Substitutions in a nanobody designed against bacterial ribosomal protein uL22

A helical glutamate, lying between other acidic residues and an exposed leucine, was the most distinctive residue of the site studied on uL22, a protein of the bacterial large ribosomal subunit. The binder was a nanobody (VHH), and both chains are numbered sequentially rather than by an antibody scheme. All structures and binding effects described here were computed, not measured.

Target sequence: MAFAVARARYLRIAPRKLRLVADLIRGKTVEEARTMLAYSLKRGAPLLSKVLESAVANAEYVATERNERIDSEEMLVTWITVDEGPTLRRFRPQPRGRATRIRKRSSHVELWLGEAVEAEEGAGVKATR

Starting nanobody: DVQLVESGGGVVQPGGSLRLSCVASGYPVSRLYTGWYRQAPGKEREKVAHITTDGLTFYADSAKGRFTISRDESKNTVYLQMNSLRPEDTAAYYCRAILPEEMIRYWGQGTLVTVSS

Computed backbone of the complex, before any changes:
Amino acid sequence: MAFAVARARYLRIAPRKLRLVADLIRGKTVEEARTMLAYSLKRGAPLLSKVLESAVANAEYVATERNERIDSEEMLVTWITVDEGPTLRRFRPQPRGRATRIRKRSSHVELWLGEAVEAEEGAGVKATR
Amino acid sequence: DVQLVESGGGVVQPGGSLRLSCVASGYPVSRLYTGWYRQAPGKEREKVAHITTDGLTFYADSAKGRFTISRDESKNTVYLQMNSLRPEDTAAYYCRAILPEEMIRYWGQGTLVTVSS
Repeated sequence: MAFAVARARYLRIAPRKLRLVADLIRGKTVEEARTMLAYSLKRGAPLLSKVLESAVANAEYVATERNERIDSEEMLVTWITVDEGPTLRRFRPQPRGRATRIRKRSSHVELWLGEAVEAEEGAGVKATR
Repeated sequence: DVQLVESGGGVVQPGGSLRLSCVASGYPVSRLYTGWYRQAPGKEREKVAHITTDGLTFYADSAKGRFTISRDESKNTVYLQMNSLRPEDTAAYYCRAILPEEMIRYWGQGTLVTVSS
């Protein structure tokens, strides 16, 4: 069974905002996830697209190392998590001598790909790639 | 279990058209990632097209512009309309489904397409 993982740390986006986009692709095939992210206008979409492509490259690398064939586009996003990263505090000057505190949130992402297995059908079918 | 039965193959002249059908049983096609693969003698099985659960369609470069995948949920059937057929399209064509909730892949028995002058 082939699988692959990709991680991205310190993405400059709030975790709540990134989770909305992550939820769109959880359980989707790579090809569907690519399309959903490409057409999305959410700021998190290009970020997750890069993580997805890294996971695909990792899957293809592992398959080559194991002399296995995979259809990476049919792999599934089996797991994706968005964790809170460091929050940077900044001050923005305001008129009348007051400064406004601003927060620059960040996120860490972990994305897993998995491959569907052949159905168990009887003596004539083998689960091979 | 999902079962897939292909039909619609046959012999056709270059430039001709065929429509392949894949009737699914066991689950609604709207819950499956379904697609068409083909295998010419002595060659590896290759993807032709697929359609996602949400209805998005994807095509191999060799199929773009000539083939159209579609589905009819009322008949639980996936189609491959093949136009402008060429001799290199000669192959056994297989319907394939993935049930994403179980991560299980299913194959049909295949239907033969022969394109010859």

That glutamate, target E74, formed a salt bridge with nanobody R96 and a hydrogen bond with Y37. The nanobody's CDR2 faced the target helix bearing E31, E32 and T35, while framework residues E44 and K47 paired with target R69 and D71. CDR3 covered target L76 and T78 and ran alongside G114 to A119, pairing with that stretch through backbone hydrogen bonds. Each mutant carried one nanobody substitution and was compared with the parent, meaning the best design at that point.

M103I, in CDR3, was predicted to be damaging. The methionine had rested against target L76, T78, G114, E115 and A116, with its backbone hydrogen-bonded to V117. The mutant could not be placed reliably on the target, so its contacts are unknown. A shorter, branched side chain may be unable to span this surface as a flexible methionine can. M103 was retained.

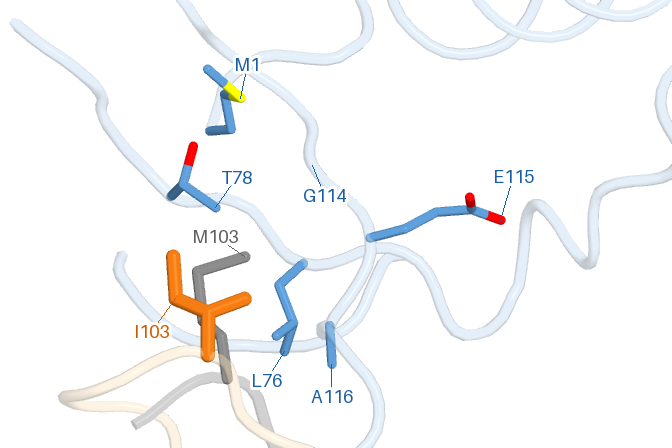
M103I near target L76, T78, G114, E115 and A116, with the old side chain in gray, the new one in orange and target residues in blue. In every panel, a dashed line is a polar contact in that particular model; the description keeps to bonds found in a majority of the models.

Y33R, in CDR1, was predicted to be tolerated. Arginine kept the tyrosine's contact with target T29 and added a salt bridge to E32. Elsewhere, nanobody K47 lost its bridge to target D71, and R105 lost its hydrogen bond to the backbone of target A116. The gains and losses may have cancelled, and the parent was unchanged.

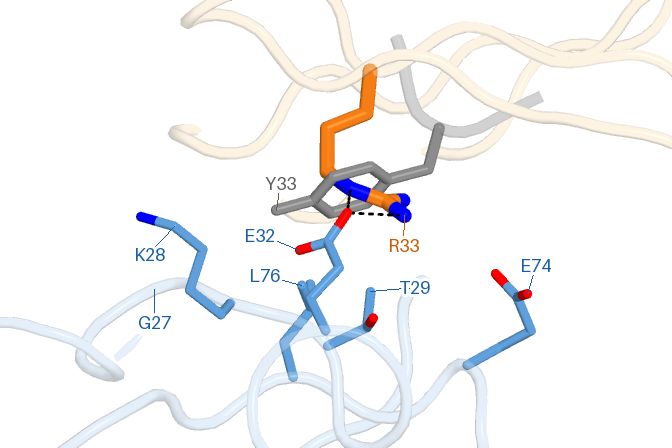
Y33R with target K28, T29 and E32.

For L56F, in CDR2, the predicted effect was neutral. Leucine and phenylalanine both lay against target T35, so the larger ring found no new partner, and the hydrogen bond from nanobody R105 to target A116 again disappeared. Leucine was kept.

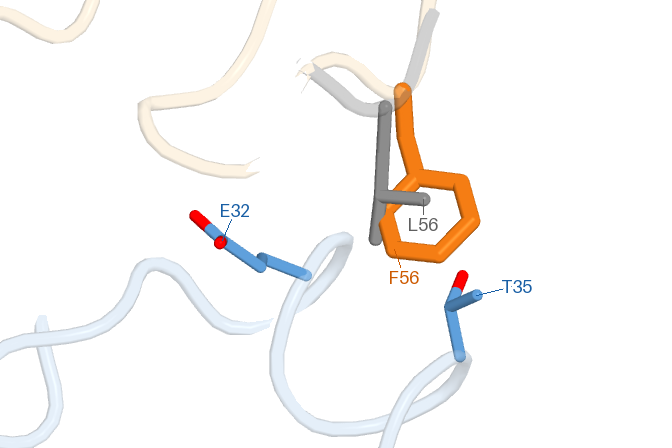
L56F beside target E32 and T35.

The CDR2 mutant T52K was less likely to bind, by the model. Threonine had sat against target E32, which would seem a natural partner for lysine, but no dependable arrangement of the complex emerged. The contacts therefore offered no explanation, and the substitution was dropped.

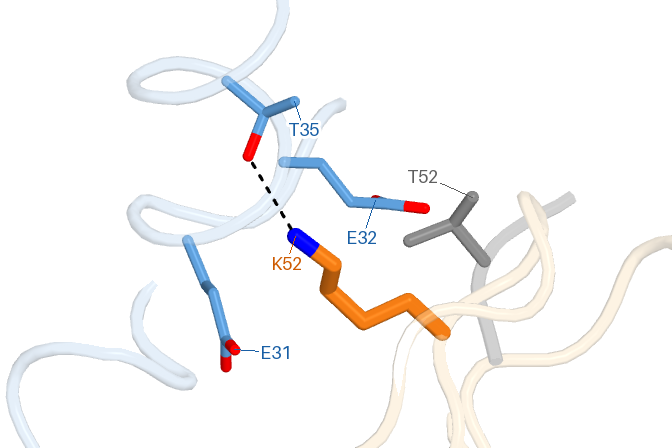
T52K with target E31, E32 and T35.

I98M, in CDR3, gave a predicted gain. Isoleucine had touched the charged target residue E74, whereas methionine reached L76 and A116, more suitable neighbours for a nonpolar side chain. Nanobody R105 also gained a salt bridge to target E74, and Y33 a contact with target E32, although L56 lost touch with T35. The unbranched chain probably fitted the small hydrophobic patch better. This mutant became the parent.

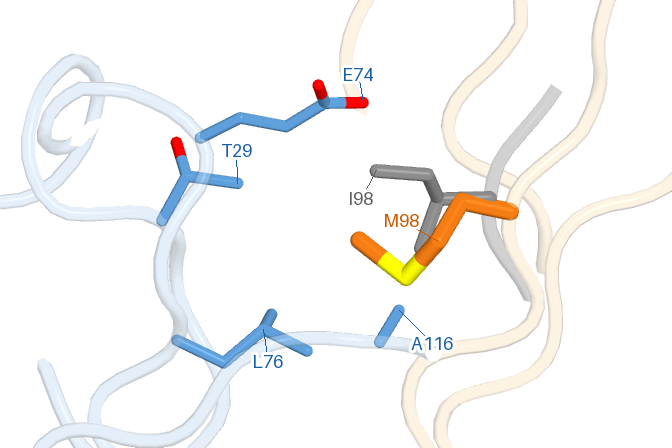
I98M among target T29, E74, L76 and A116.

At the same position, M98H was predicted to be severely damaging. In place of the methionine's contacts with target L76 and A116, the model gave no trustworthy complex. A rigid, polar ring is plausibly a poor match for these nonpolar residues, and M98 stayed.

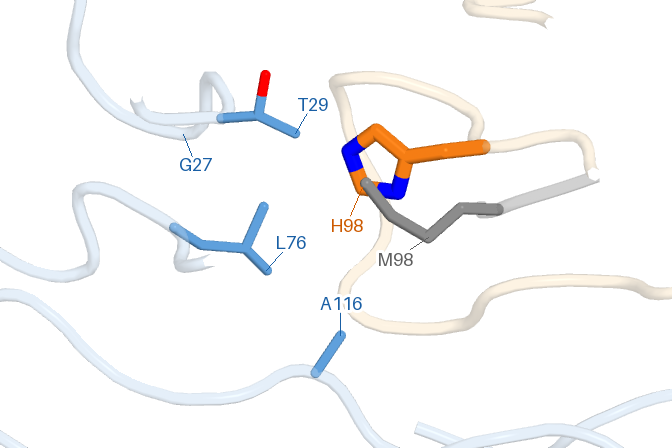
M98H near target T29, L76 and A116.

The predicted effect of H50R, in CDR2, was strongly positive. Histidine had offered a hydrogen bond to target E31. Arginine formed salt bridges with E31 and D71 and lay against E74, while nanobody K47 and R105 gained bridges to target E73 and E115, respectively. A long side chain with a broad, positively charged tip appeared well suited to this cluster of carboxylates. H50R was carried forward with I98M.

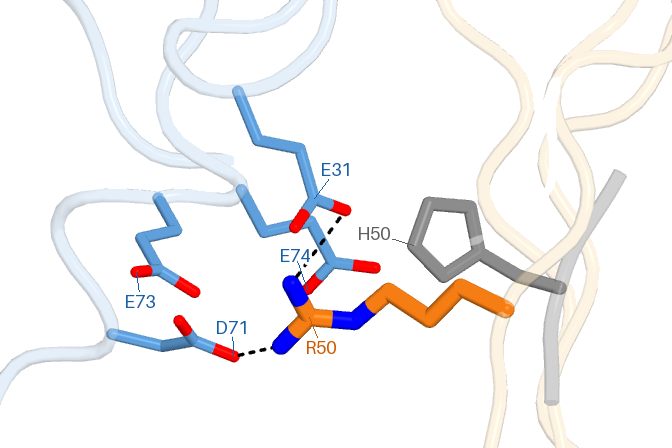
H50R with target E31, D71, E73 and E74.

R105F, in CDR3, left predicted binding about the same. It removed the arginine's salt bridges to target E74, E115 and E118 and its hydrogen bond to A116, and nanobody W107 lost its hydrogen bond to E118. Phenylalanine nevertheless lay along target A116, V117 and E118 and preserved the backbone pairing with V117 and A119. Nanobody Y37 and R50 also formed polar contacts with target E74, which may have compensated. The parent kept R105.

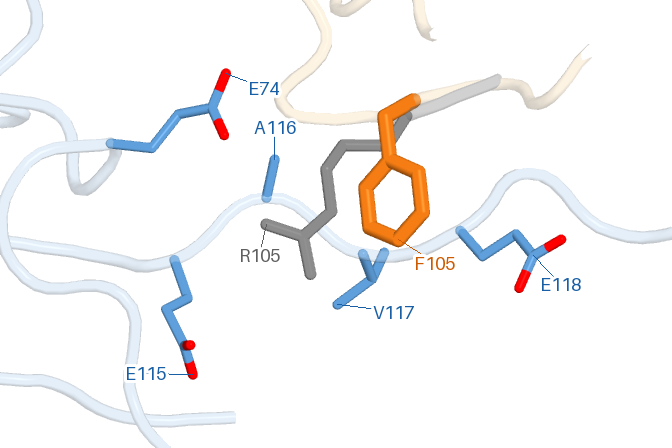
R105F alongside target E74 and E115 to E118.

The neighbouring CDR3 substitution I104V was tolerated in the prediction. Valine touched target A119 just as isoleucine had, suggesting that the extra carbon contributed little. It was not adopted.

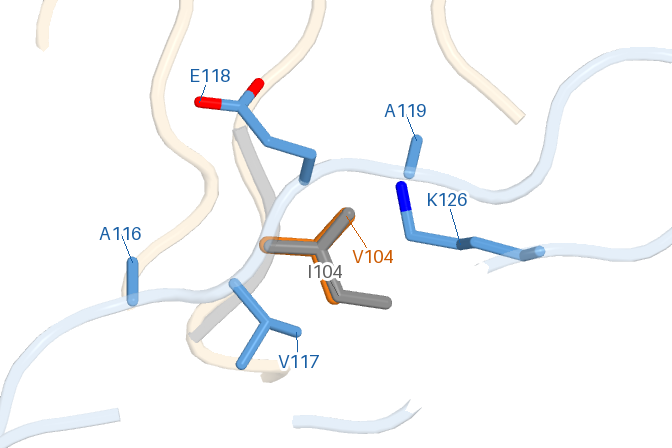
I104V near target A116 to A119.

R96L, at the base of CDR3, produced a large predicted loss. The salt bridge to target E74 was replaced by a glancing contact from leucine. Nanobody P100 also left target L76, and R105 lost its bridge to E115, although Y33 gained a hydrogen bond to target E31. The arginine probably both balanced the charge of E74 and helped to position the loop, and it was retained.

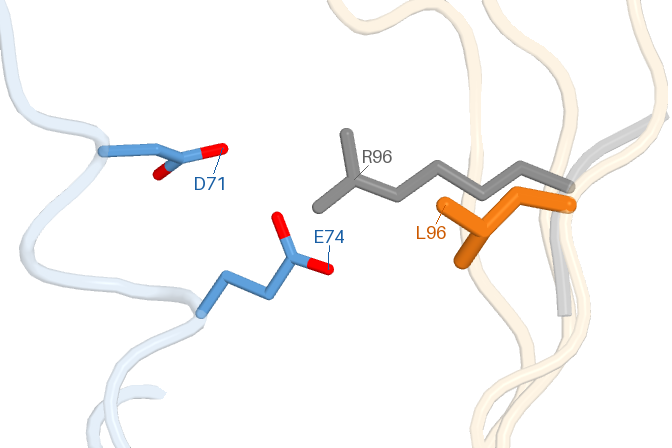
R96L facing target D71 and E74.

R50D, in CDR2, made the nanobody much less likely to bind, by the model. Where arginine had bridged target E31 and D71, aspartate placed a negative charge close to E31 and E74. Nanobody K47 shifted from target E73 to E74, and R105 lost its bridges to E74 and E115. Repulsion within the acidic cluster was the likely cause, and the mutant was rejected.

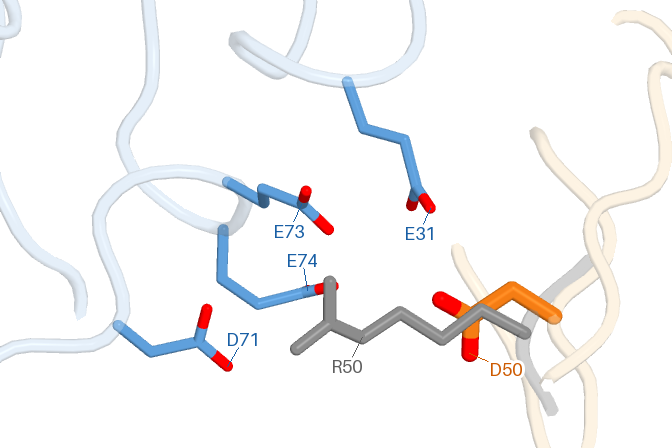
R50D with target E31, D71, E73 and E74.

The predicted effect of R50K was negative. Lysine formed salt bridges with target E31 and E74 but did not reach D71. The hydrogen bond from nanobody T52 to target E32 was lost, as were the contacts of P100 with L76 and R105 with E74. Positive charge alone thus seemed insufficient to match arginine, whose wider guanidinium group can engage carboxylates in several directions. R50 remained.

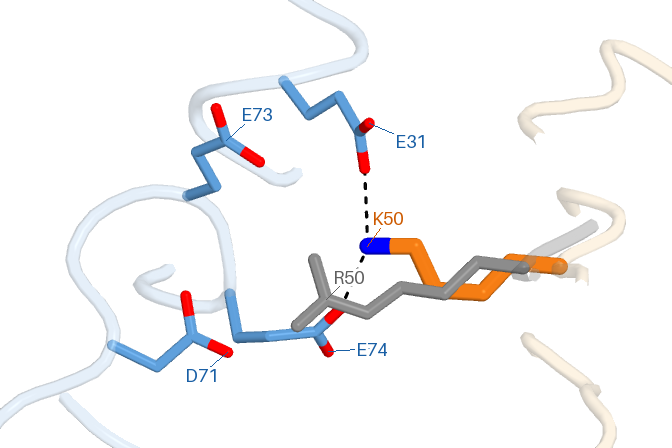
R50K with target E31, D71, E73 and E74.

E102R, in CDR3, made no appreciable difference to predicted binding. Glutamate had only grazed target A127, and arginine found no lasting partner. The position appeared to lie outside the working interface, which would explain its tolerance of a charge reversal. E102 was left in place.

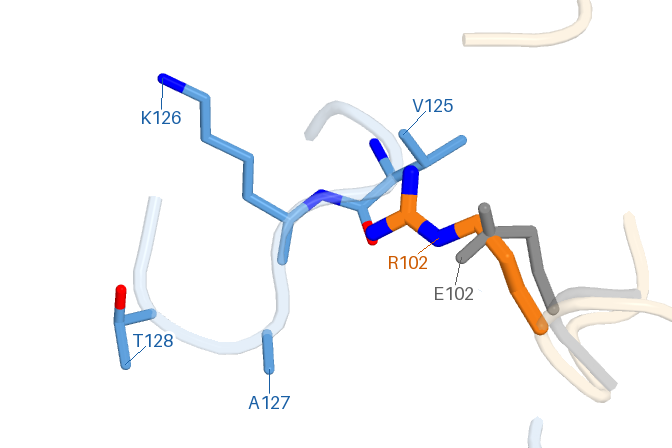
E102R near target V125 to T128.

A large predicted loss followed M98D, in CDR3. Aspartate gave up the methionine's contacts with target L76 and A116 and held no others. Nanobody P100 also lost L76, and R105 lost its bonds to target E115 and A116, against a hydrogen bond gained between Y37 and target E74. Together with the isoleucine and histidine results, this suggested a preference for a long, flexible, nonpolar side chain. Methionine was kept.

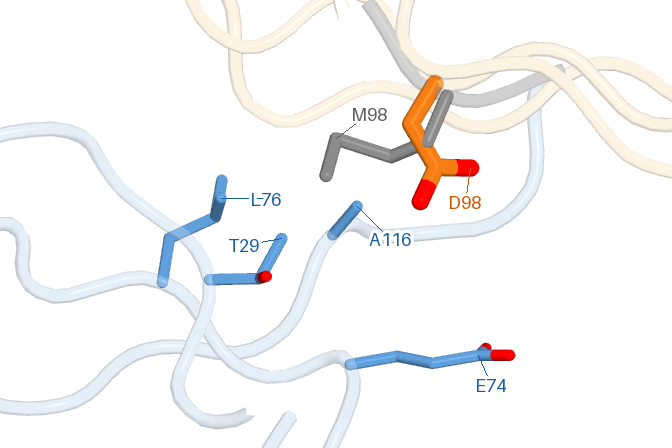
M98D among target T29, E74, L76 and A116.

R96I, in CDR3, was predicted to be highly damaging. Isoleucine made no persistent contact with the target, and nanobody P100 again lost target L76. Nanobody Y37 and R50 took up polar contacts with target E74, but R50 gave up D71 in the process. As with leucine, a nonpolar residue apparently could not stand in for the salt bridge from R96 to E74, so the parent was unchanged.

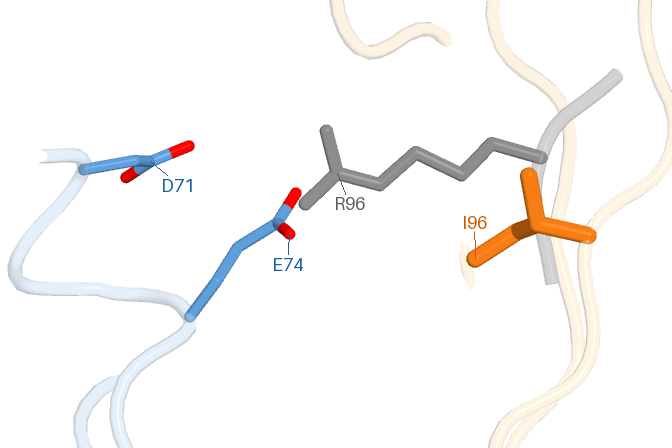
R96I facing target D71 and E74.

D54S, in CDR2, was predicted to be advantageous. Aspartate had formed a salt bridge with target K28 but also sat close to the like charge of E32. Serine gave up the bridge and hydrogen-bonded to E32, and nanobody L56 regained its contact with target T35. Replacing a repulsion with a hydrogen bond seemed to outweigh the lost ion pair. The mutant became the parent, now carrying H50R, D54S and I98M.

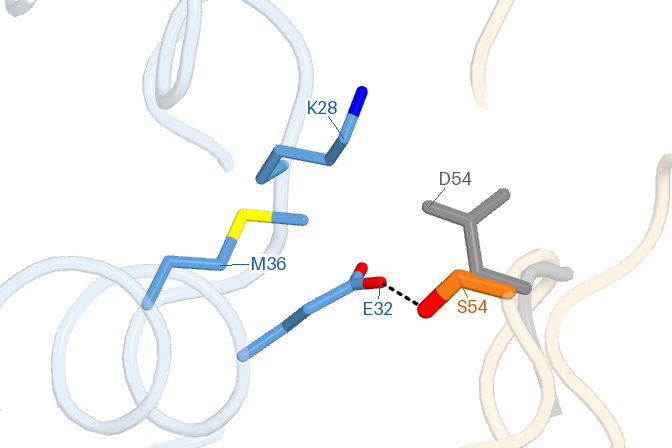
D54S with target K28, E32 and M36.

On this parent, R105F in CDR3 was again predicted to be tolerated. The salt bridges to target E74 and E118 disappeared, but the ring lay along A116 to E118 and the backbone pairing with V117 and A119 survived. Nanobody R50 again picked up target E74. The repeated result suggested that backbone pairing and side-chain packing mattered more here than charge. Arginine was retained.

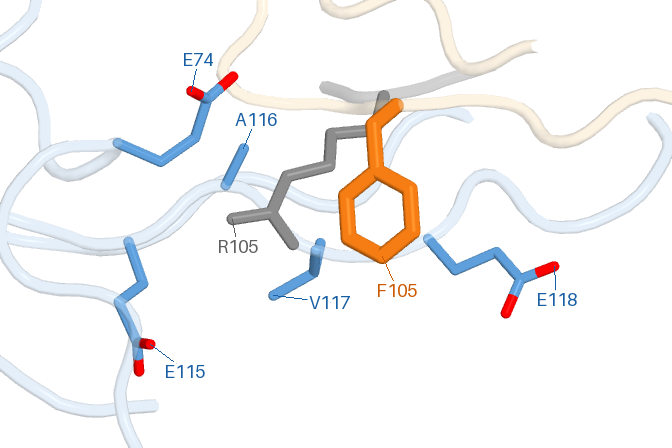
R105F in the S54 parent, alongside target E74 and E115 to E118.

T52K, in CDR2, gave a predicted loss on this parent too. Threonine had touched and hydrogen-bonded to target E32. Lysine kept the contact without that bond, and added a hydrogen bond to T29 and salt bridges to E31 and E74, while nanobody P100 lost target L76. These largely attractive contacts did not account for the result, although the long side chain may have crowded a region already served by nanobody R50 and R96. T52 was kept.

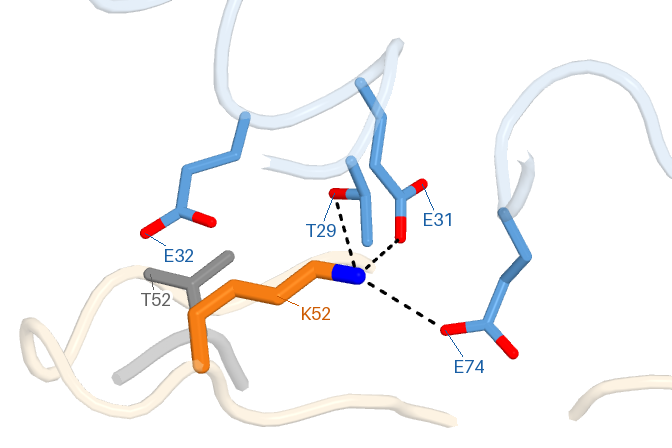
T52K in the S54 parent, with target T29, E31, E32 and E74.

The best design overall combined H50R, D54S and I98M. It was much more likely to bind than the starting nanobody, by the model, and its interface was predicted with confidence.

Final nanobody: DVQLVESGGGVVQPGGSLRLSCVASGYPVSRLYTGWYRQAPGKEREKVARITTSGLTFYADSAKGRFTISRDESKNTVYLQMNSLRPEDTAAYYCRAMLPEEMIRYWGQGTLVTVSS

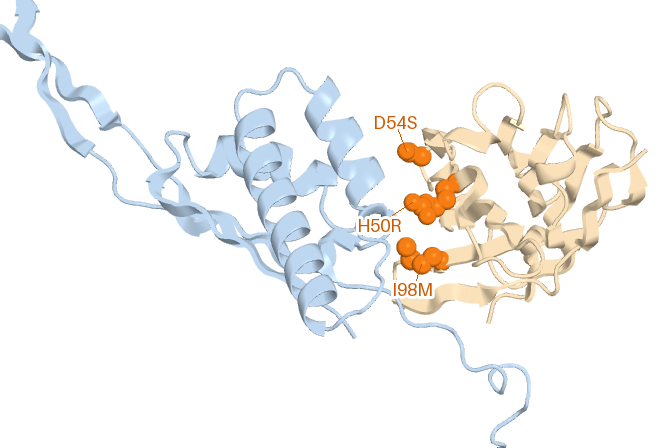
The final complex, with the target in pale blue, the nanobody in pale orange and the side chains of R50, S54 and M98 as orange spheres.

Taken together, the predictions favored a binder that met the acidic and nonpolar parts of this site separately. The target cluster of E31, D71, E73 and E74 was best served by arginine at nanobody positions 50 and 96. Near target E32, small hydroxyl-bearing residues were preferred, with threonine at 52 and serine at 54. The nonpolar surface around target L76 and A116 favored flexible methionines at 98 and 103, with P100 resting on L76 and the CDR3 backbone paired with target V117 and A119. Positions 33, 56, 102, 104 and 105 accepted the alternatives tried without predicted benefit.

The predictions argued against acidic residues at 50, 54 or 98, aliphatic replacements for R96, histidine at 98 and branched side chains at 98 or 103. They also disfavored lysine at 50 or 52, so even on this acidic surface the shape and placement of a positive charge appeared to matter.